# Antibody variants against the YibL family ribosome-associated protein

The antibody Fv covers two helical stretches and their connecting loop on the YibL family ribosome-associated protein of Enterobacterales. This surface combines leucine and isoleucine side chains with acidic and basic ones. All structures and shifts in binding described here come from computation, not experiment.

Target: MKEKAEIKRLSDKLDALRRKEAGLLLQEIDSVTTHALDENRAEQEKLSAEIERLRAVQASHFSTKAQQLLKMPFSREITKKEQADMGSLKKAVRGIEVVHPMTALGREMGLKVVTGYAKKEF

Starting design: VH: EVQLLESGGGLVQPGGSLRLSCAASGFTFSDYTMSWVRQAPGKGLEWVSSIMGGDDKTYYADSVKGRFTISRDNSKNTLYLQMNSLRAEDTAVYYCARLTVGINSDPSQSAVWGQGTTVTVSS VL: QAVLTQPASLSASPGASASLTCTLRSGLNVVFSPIYWYQQKPGSPPQYLLRYYTDSMKQQGSGVPSRFSGSKDASANAGILLISGLQSEDEADYYCMILEPIRAVFGGGTKLTVL

Backbone model:
Amino acid sequence: MKEKAEIKRLSDKLDALRRKEAGLLLQEIDSVTTHALDENRAEQEKLSAEIERLRAVQASHFSTKAQQLLKMPFSREITKKEQADMGSLKKAVRGIEVVHPMTALGREMGLKVVTGYAKKEF
Amino acid sequence: EVQLLESGGGLVQPGGSLRLSCAASGFTFSDYTMSWVRQAPGKGLEWVSSIMGGDDKTYYADSVKGRFTISRDNSKNTLYLQMNSLRAEDTAVYYCARLTVGINSDPSQSAVWGQGTTVTVSS
Amino acid sequence: QAVLTQPASLSASPGASASLTCTLRSGLNVVFSPIYWYQQKPGSPPQYLLRYYTDSMKQQGSGVPSRFSGSKDASANAGILLISGLQSEDEADYYCMILEPIRAVFGGGTKLTVL
Repeated sequence: MKEKAEIKRLSDKLDALRRKEAGLLLQEIDSVTTHALDENRAEQEKLSAEIERLRAVQASHFSTKAQQLLKMPFSREITKKEQADMGSLKKAVRGIEVVHPMTALGREMGLKVVTGYAKKEF
Repeated sequence: EVQLLESGGGLVQPGGSLRLSCAASGFTFSDYTMSWVRQAPGKGLEWVSSIMGGDDKTYYADSVKGRFTISRDNSKNTLYLQMNSLRAEDTAVYYCARLTVGINSDPSQSAVWGQGTTVTVSS
Repeated sequence: QAVLTQPASLSASPGASASLTCTLRSGLNVVFSPIYWYQQKPGSPPQYLLRYYTDSMKQQGSGVPSRFSGSKDASANAGILLISGLQSEDEADYYCMILEPIRAVFGGGTKLTVL
């Protein structure tokens, strides 16, 4: 989706502005530095607001199930060894949700590999 | 050689006023941002106010904004804090400080604090 | 949530090392924050120790022994003051500070006891 790529682009710009801010704060603070800091912070605020807006738009495109999975704190690729023995994985990680990229849900979420989502680190 | 010496503290009733002074020596006073930091008895450090080097732009903690005014007289190498509408919670030792040293400043110089002046606000 | 959080106290033995943390609240990122450290002994004003931004951009205060050093733990969002070879005179309160962006914000302080 266009939102994912744009969020990354804006996030990289935000990080660059934060590094520039740190550089200004390491200098002696005067009127030139204060003006530059004010301009930098104003731009950071604009980028942060646009990132938040794009994340909300991105979230509104997902089904209820996809939104639930995106809120889970732990996710990773499920290895081929684990895929061959899903019963053991599901016993070891209670409540794990496994999504295959070729399913409707996997396509909706843009997955490229079999992905597990869980409330506990696995 | 860099020295800061505060004065003007004392006992004052709530609603009263005091003016603190800080005499600076051993550096080019006008080049540096100067700050007031206070410490209530048994408590930590709390930034109060700063005045920028060069353009004298001022900044205040929310707890003192509208009541306190920071100023400086570069011809006298003196920093001031005018404190109005004093409250019991303003009771503290007040330090004059050069909190930071910029990367382009003389590396032999350090940030420096004065000895402090005590303000007691009590009925 | 306080902007900067420091443990209230820490104890360590003479000759050992002490690691004092200064954790930034969520919404701030220690990677981009120069961290200032100050020492205060009872009855005395604070004294500047050091500022740490990165290993290549750090500054030691005048006369501050090299056994005082700064670092960061990005995974914990924390600045760190390391004091090695602890001596009895290192018993003091230690404060961290950041500019946000130009207003100074202090941590609550850590009382270091050398036993």

Antibody residues carry H: (heavy chain) or L: (light chain), and target residues have no prefix. Numbering is sequential along each chain. Each mutant is built on and compared with the current lead, initially the starting design.

## CDR-H2 and the CDR3 loops

H:Met52Asn/L:Glu100Asp is a better predicted binder and becomes the current lead. H:Asn52 trades methionine's contact with Ile29 for a hydrogen bond to Thr34, while the shorter L:Asp100 keeps the salt bridge to Arg41. Either change could account for the gain.

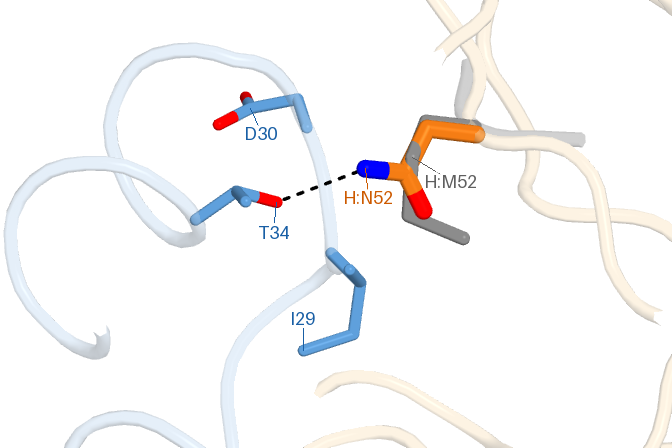
H:Met52Asn near Ile29, Asp30 and Thr34, with the old side chain gray, the new one orange and target residues blue. The close-ups each come from a single predicted structure, whose polar contacts are dashed; the text counts only contacts that most of the models share.

H:Gly53Leu is computed to be strongly unfavorable. The glycine grazes Ile29, Asp30 and Ser31, and the mutant cannot be placed reliably on the target. A branched leucine may fit poorly here.

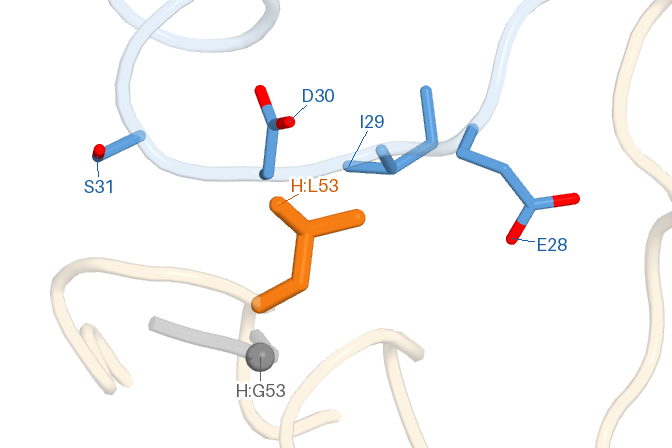
H:Gly53Leu overlaid on the earlier pose, beside Ile29, Asp30 and Ser31.

H:Val101Gly/L:Pro101Arg leaves predicted binding about the same and is not kept. L:Arg101 forms a salt bridge with Glu45 but puts positive charge against Arg41, which proline also touched. Valine's marginal contacts with Leu26 and Glu28 disappear, as does the backbone hydrogen bond between H:Ile103 and Leu26.

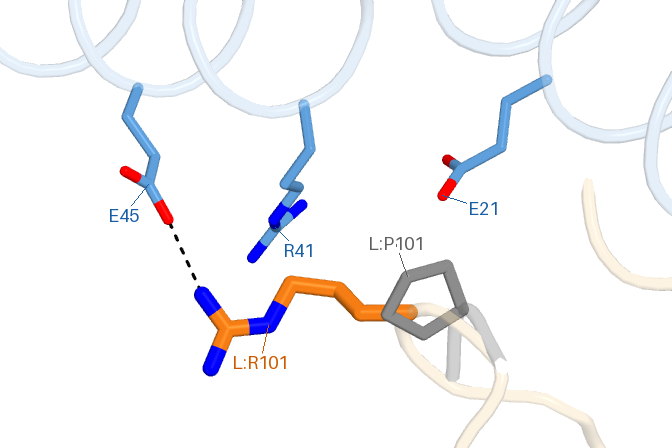
L:Pro101Arg with Glu21, Arg41 and Glu45.

L:Ile102Leu is more likely to bind, by the model, and is carried forward. Leucine retains the contact with Leu37 and also reaches Ile29. In this background, the added nonpolar packing appears to outweigh a lost hydrogen bond from H:Thr33 to the Ile29 backbone.

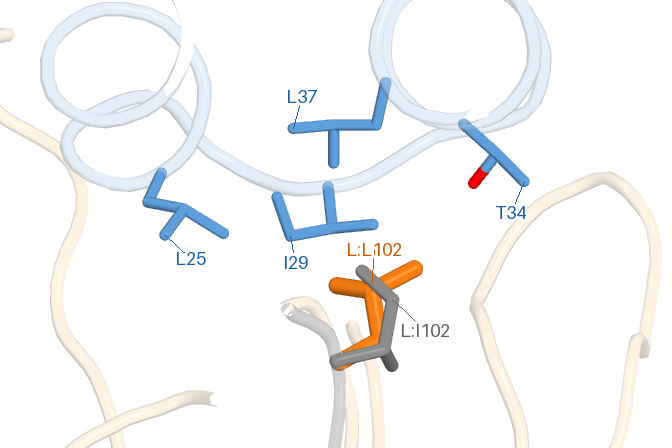
L:Ile102Leu near Ile29 and Leu37, with the old binder overlaid on the new pose.

L:Pro101Arg/L:Leu102Pro is a poorer predicted binder. Arginine again pairs with Glu45 while lying against Arg41. L:Pro102 gives up Ile29 and Leu37, only brushing Leu25 and Arg41, and L:Asp100 loses its salt bridge. These losses plausibly explain the decline.

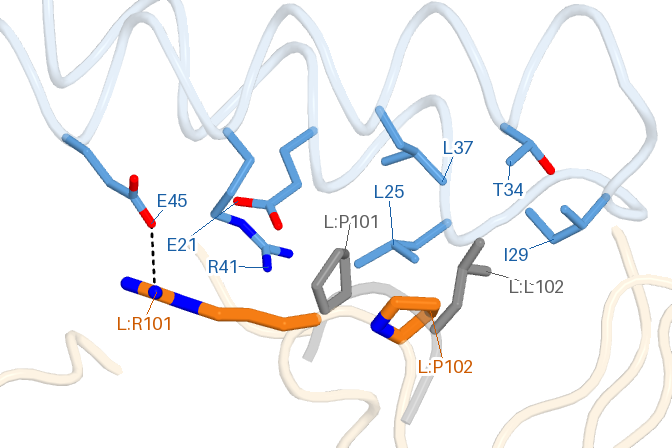
L:Pro101Arg/L:Leu102Pro with Ile29, Leu37, Arg41 and Glu45.

## The helical faces and the loop between them

By the model, L:Phe32Asp/L:Arg51Tyr is far less likely to bind. In the current lead, L:Phe32 rests against Asp15, Arg18 and Arg19, and the framework residue L:Arg51 against Leu26. No dependable structure emerges, and the two effects cannot be separated here.

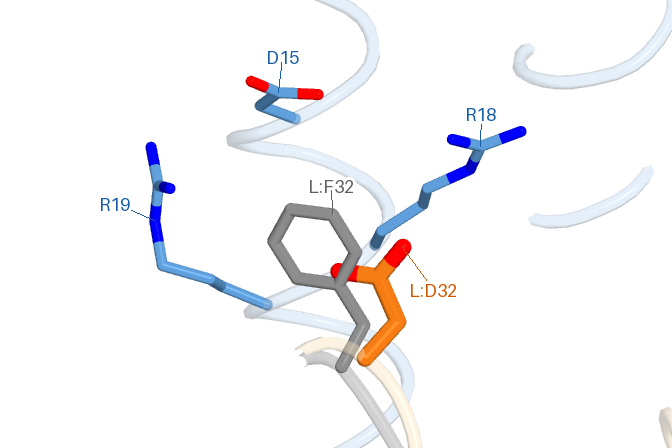
L:Phe32Asp overlaid on the earlier pose, beside Asp15, Arg18 and Arg19.

H:Ile103Glu/L:Pro101Tyr is computed to be roughly neutral, so the current lead stands. H:Glu103 preserves both the packing and the backbone hydrogen bond with Leu26, a bond that needs no particular side chain. L:Tyr101 keeps Arg41, adds Leu37 and hydrogen-bonds to Asp38, without net benefit to the pair.

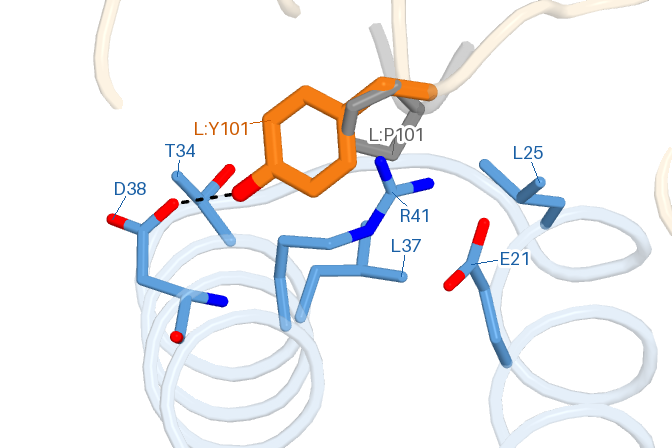
L:Pro101Tyr with Leu37, Asp38 and Arg41.

H:Asp55Tyr gives a poorer predicted binder. Aspartate sits against Ser31, whereas tyrosine finds no lasting partner. H:Asn52 loses Thr34 and L:Leu102 loses Ile29, and hydrogen bonds gained from H:Thr33 to Ile29 and from H:Asp56 to His35 apparently fail to compensate.

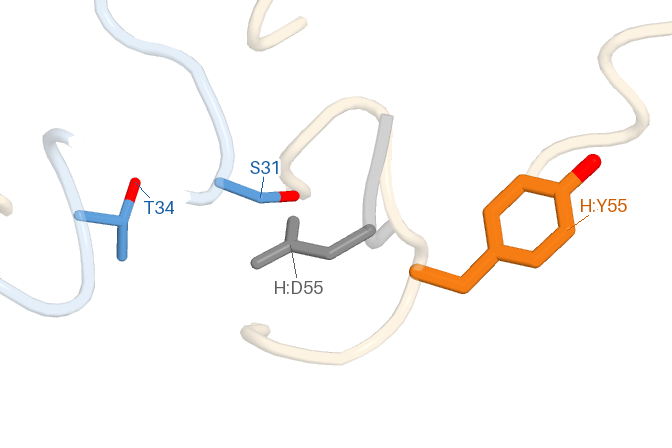
H:Asp55Tyr with Ser31 and Thr34.

The computed effect of L:Pro34Trp is highly unfavorable. This CDR-L1 proline nestles against Ala22 and Leu26, where the much larger indole probably lacks room, although the mutant's placement is too uncertain to confirm that.

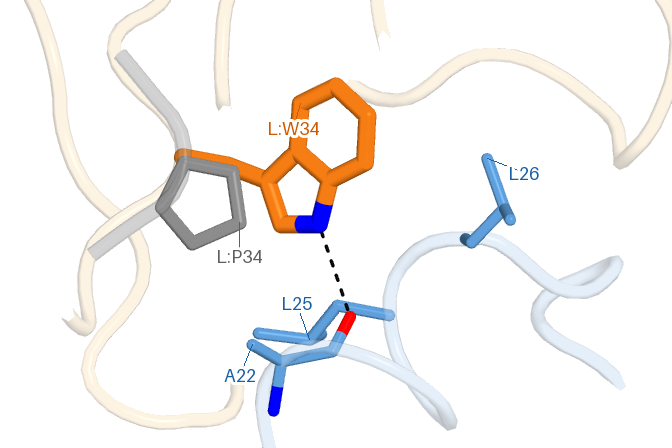
L:Pro34Trp with Ala22, Leu25 and Leu26.

With H:Gly53Pro, predicted binding is essentially unchanged, and glycine stays. Proline turns a glancing approach to Ile29 into packing. Its compact ring may fit where leucine does not.

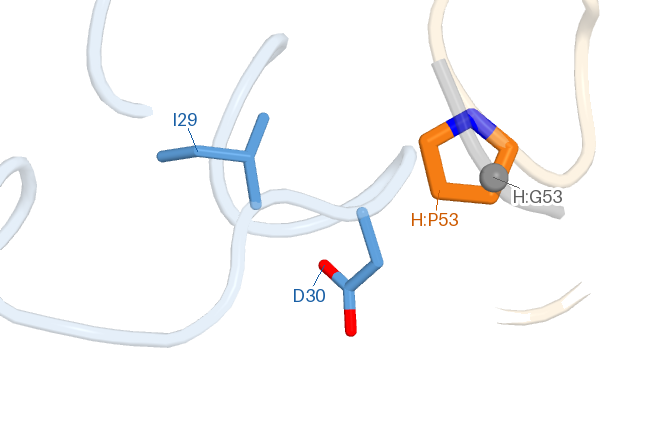
H:Gly53Pro with Ile29 and Asp30.

## CDR-H2 and the light-chain loops

H:Asn52Ile/L:Leu102Ile is computed to be favorable and becomes the current lead. H:Ile52 replaces the hydrogen bond to Thr34 with packing against Asp30 and Thr34, while L:Ile102 shifts from Ile29 to Thr34 and keeps Leu37. H:Thr33 and H:Gly53 gain hydrogen bonds to the Ile29 and Ser31 backbones, and L:Pro34 reaches Leu25, though H:Gly102 loses its bond to Glu28. Since leucine was preferred alongside H:Asn52, either H:Ile52 drives the gain or the two positions act together.

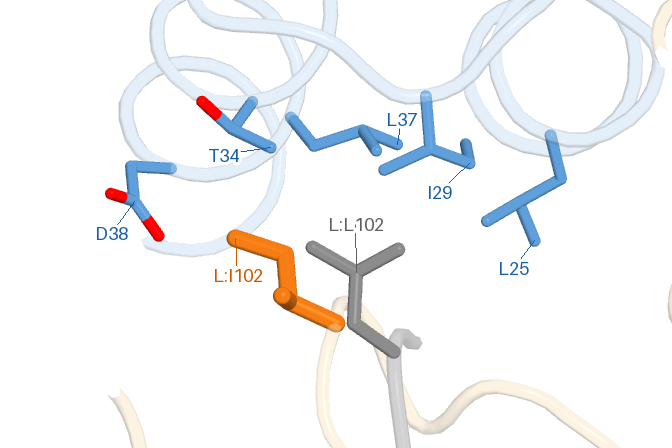
L:Leu102Ile with Ile29, Thr34 and Leu37.

L:Phe32Gln/L:Ile102Leu is a much poorer predicted binder. It replaces the ring against Asp15, Arg18 and Arg19 and the isoleucine against Thr34 and Leu37, and yields no trustworthy complex. Leucine was accommodated earlier, making the lost ring the likelier cause.

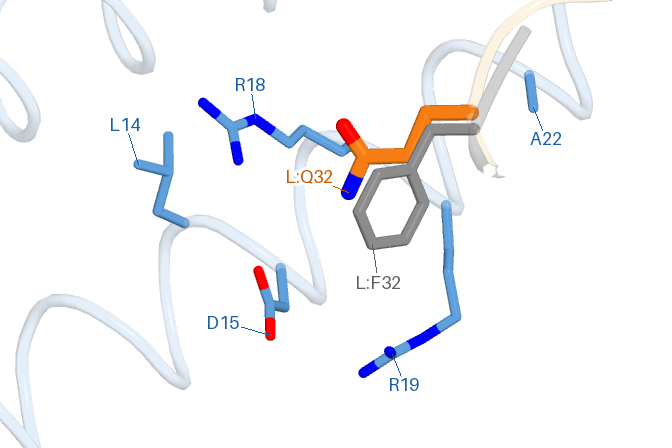
L:Phe32Gln overlaid on the earlier pose, beside Asp15, Arg18 and Arg19.

L:Pro101Trp/L:Ile102Gln is about as likely to bind as the current lead, by the model, and is set aside. Tryptophan extends beyond Leu37 and Arg41 to Glu21, Asn40 and Gln44. Glutamine keeps Thr34 but exchanges Leu37 for a hydrogen bond to Asp38. Packing lost by H:Ile52, L:Pro34 and L:Leu99 may offset the wider coverage.

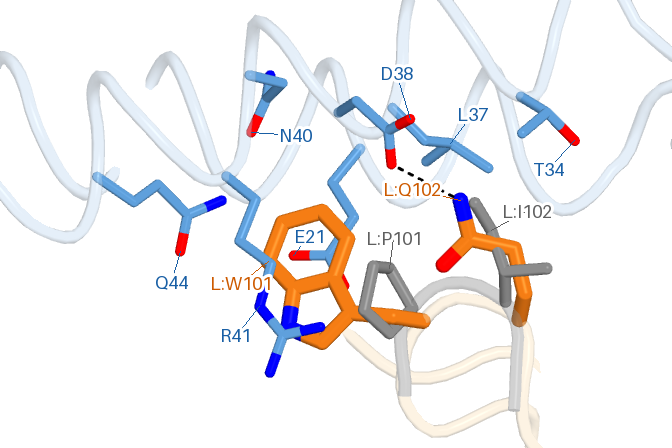
L:Pro101Trp/L:Ile102Gln with Glu21, Thr34, Leu37, Asp38 and Arg41.

L:Phe32Asp alone is computed to be strongly unfavorable. Aspartate might seem suited to Arg18 and Arg19, yet the model finds no convincing bound arrangement. A flat aromatic face probably suits these arginines better, and Asp15 may repel an added carboxylate.

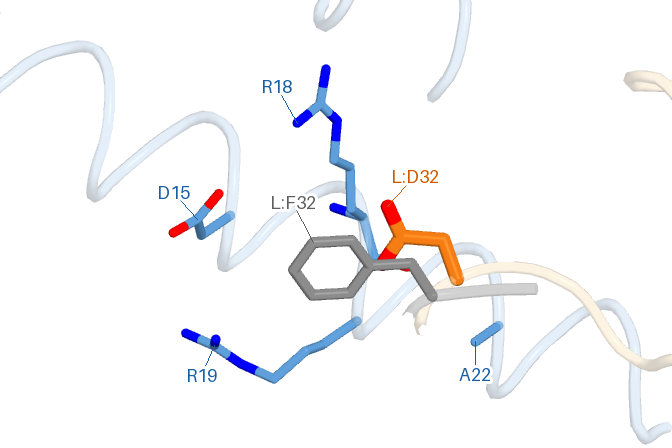
L:Phe32Asp overlaid on the earlier pose, near Asp15, Arg18, Arg19 and Ala22.

## Around the target's connecting loop

H:Thr33Gln/L:Tyr36Leu makes little predicted difference and is not retained. In CDR-H1, glutamine leans on Ile29 instead of bonding to its backbone, while L:Leu36 loses tyrosine's faint contact with Leu25. Glu28 exchanges its bond with H:Ser105 for one with H:Gly102 and a salt bridge with H:Arg98, perhaps balancing the losses.

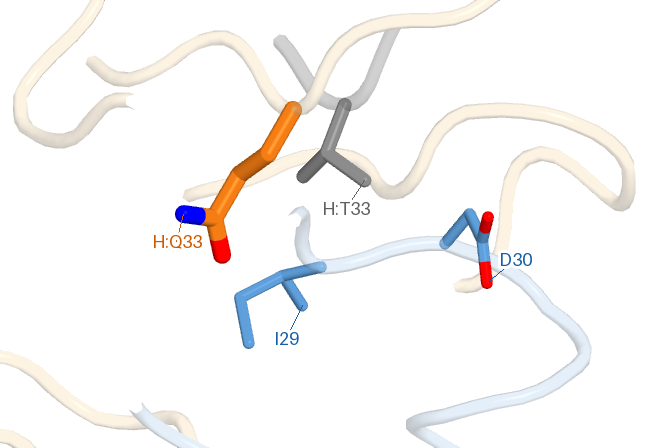
H:Thr33Gln with Ile29 and Asp30.

H:Gly53Lys/H:Ile103Glu is less likely to bind, by the model. The respective backbone hydrogen bonds to Ser31 and Leu26 persist and lysine adds contact with Asp30, while H:Tyr59 replaces H:Ile52 against Thr34. These contacts do not clearly explain the decline.

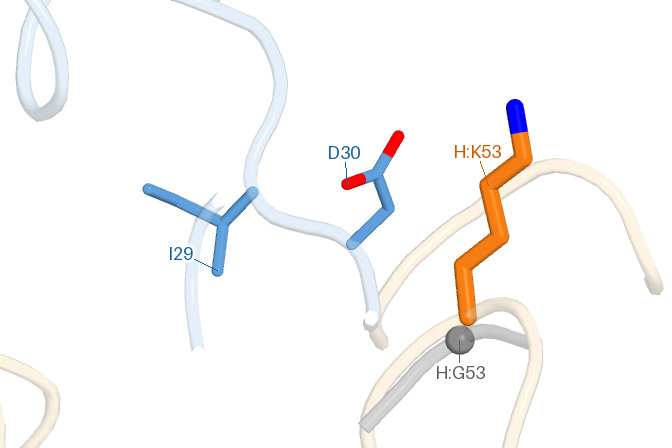
H:Gly53Lys with Ile29 and Asp30.

H:Thr100Arg produces a far poorer predicted binder. The CDR-H3 threonine only skims Ile29, whereas arginine lies along Gln27, Glu28 and Ile29, bonds to the Leu25 and Gln27 backbones and forms a salt bridge with Glu28. However, H:Gly53 and H:Ser105 lose their hydrogen bonds, and L:Pro34 loses Leu25. Accommodating the long side chain may disturb the surrounding fit.

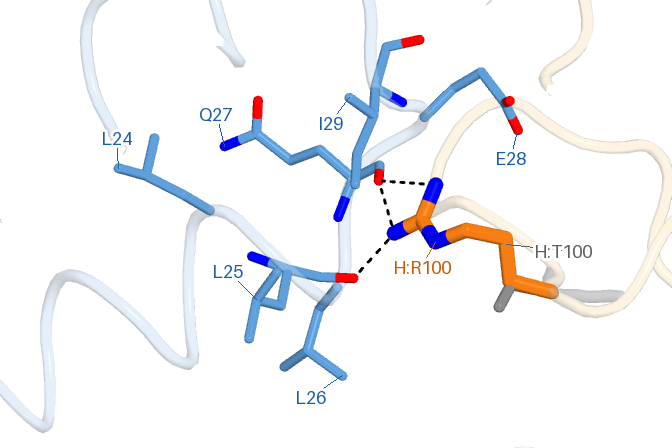
H:Thr100Arg near Leu25, Gln27, Glu28 and Ile29, with the old binder overlaid on the new pose.

## The whole interface

The best design is the H:Asn52Ile/L:Leu102Ile mutant, which differs from the start by H:Met52Ile/L:Glu100Asp. It is a far better predicted binder than the start, and its interface is modelled with moderate confidence.

Final design: VH: EVQLLESGGGLVQPGGSLRLSCAASGFTFSDYTMSWVRQAPGKGLEWVSSIIGGDDKTYYADSVKGRFTISRDNSKNTLYLQMNSLRAEDTAVYYCARLTVGINSDPSQSAVWGQGTTVTVSS VL: QAVLTQPASLSASPGASASLTCTLRSGLNVVFSPIYWYQQKPGSPPQYLLRYYTDSMKQQGSGVPSRFSGSKDASANAGILLISGLQSEDEADYYCMILDPIRAVFGGGTKLTVL

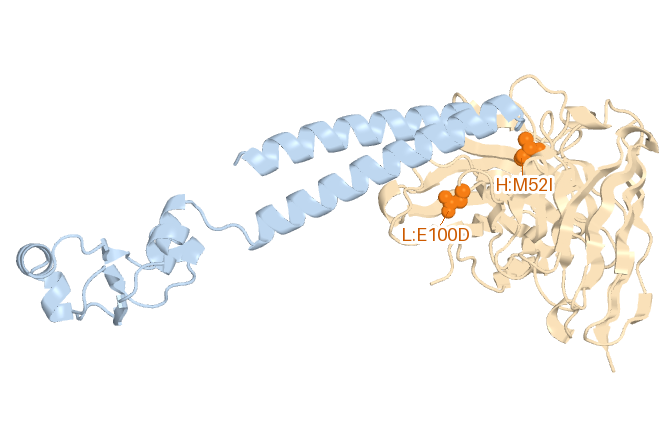
The final complex, with the target pale blue, the binder pale orange and side chains that differ from the start as orange spheres.

Along the target's first helical stretch, the predictions favor aromatic L:Phe32 against Asp15, Arg18 and Arg19, and compact L:Pro34 against Ala22, Leu25 and Leu26. Along the second, they favor aliphatic H:Ile52 and L:Ile102 together around Thr34, with L:Asp100 opposite Arg41. H:Lys57 pairs with Asp38 but is untested. At the loop and neighboring Ser31, they favor small residues: glycine or proline at H:53, aspartate at H:55 and threonine at H:100.

Positions L:101 and H:103 appear more permissive, though they are varied only in pairs of changes. The predictions argue against swapping the L:Phe32 ring for a polar side chain, and against bulky residues at L:34, H:53, H:55 and H:100, even where these add contacts.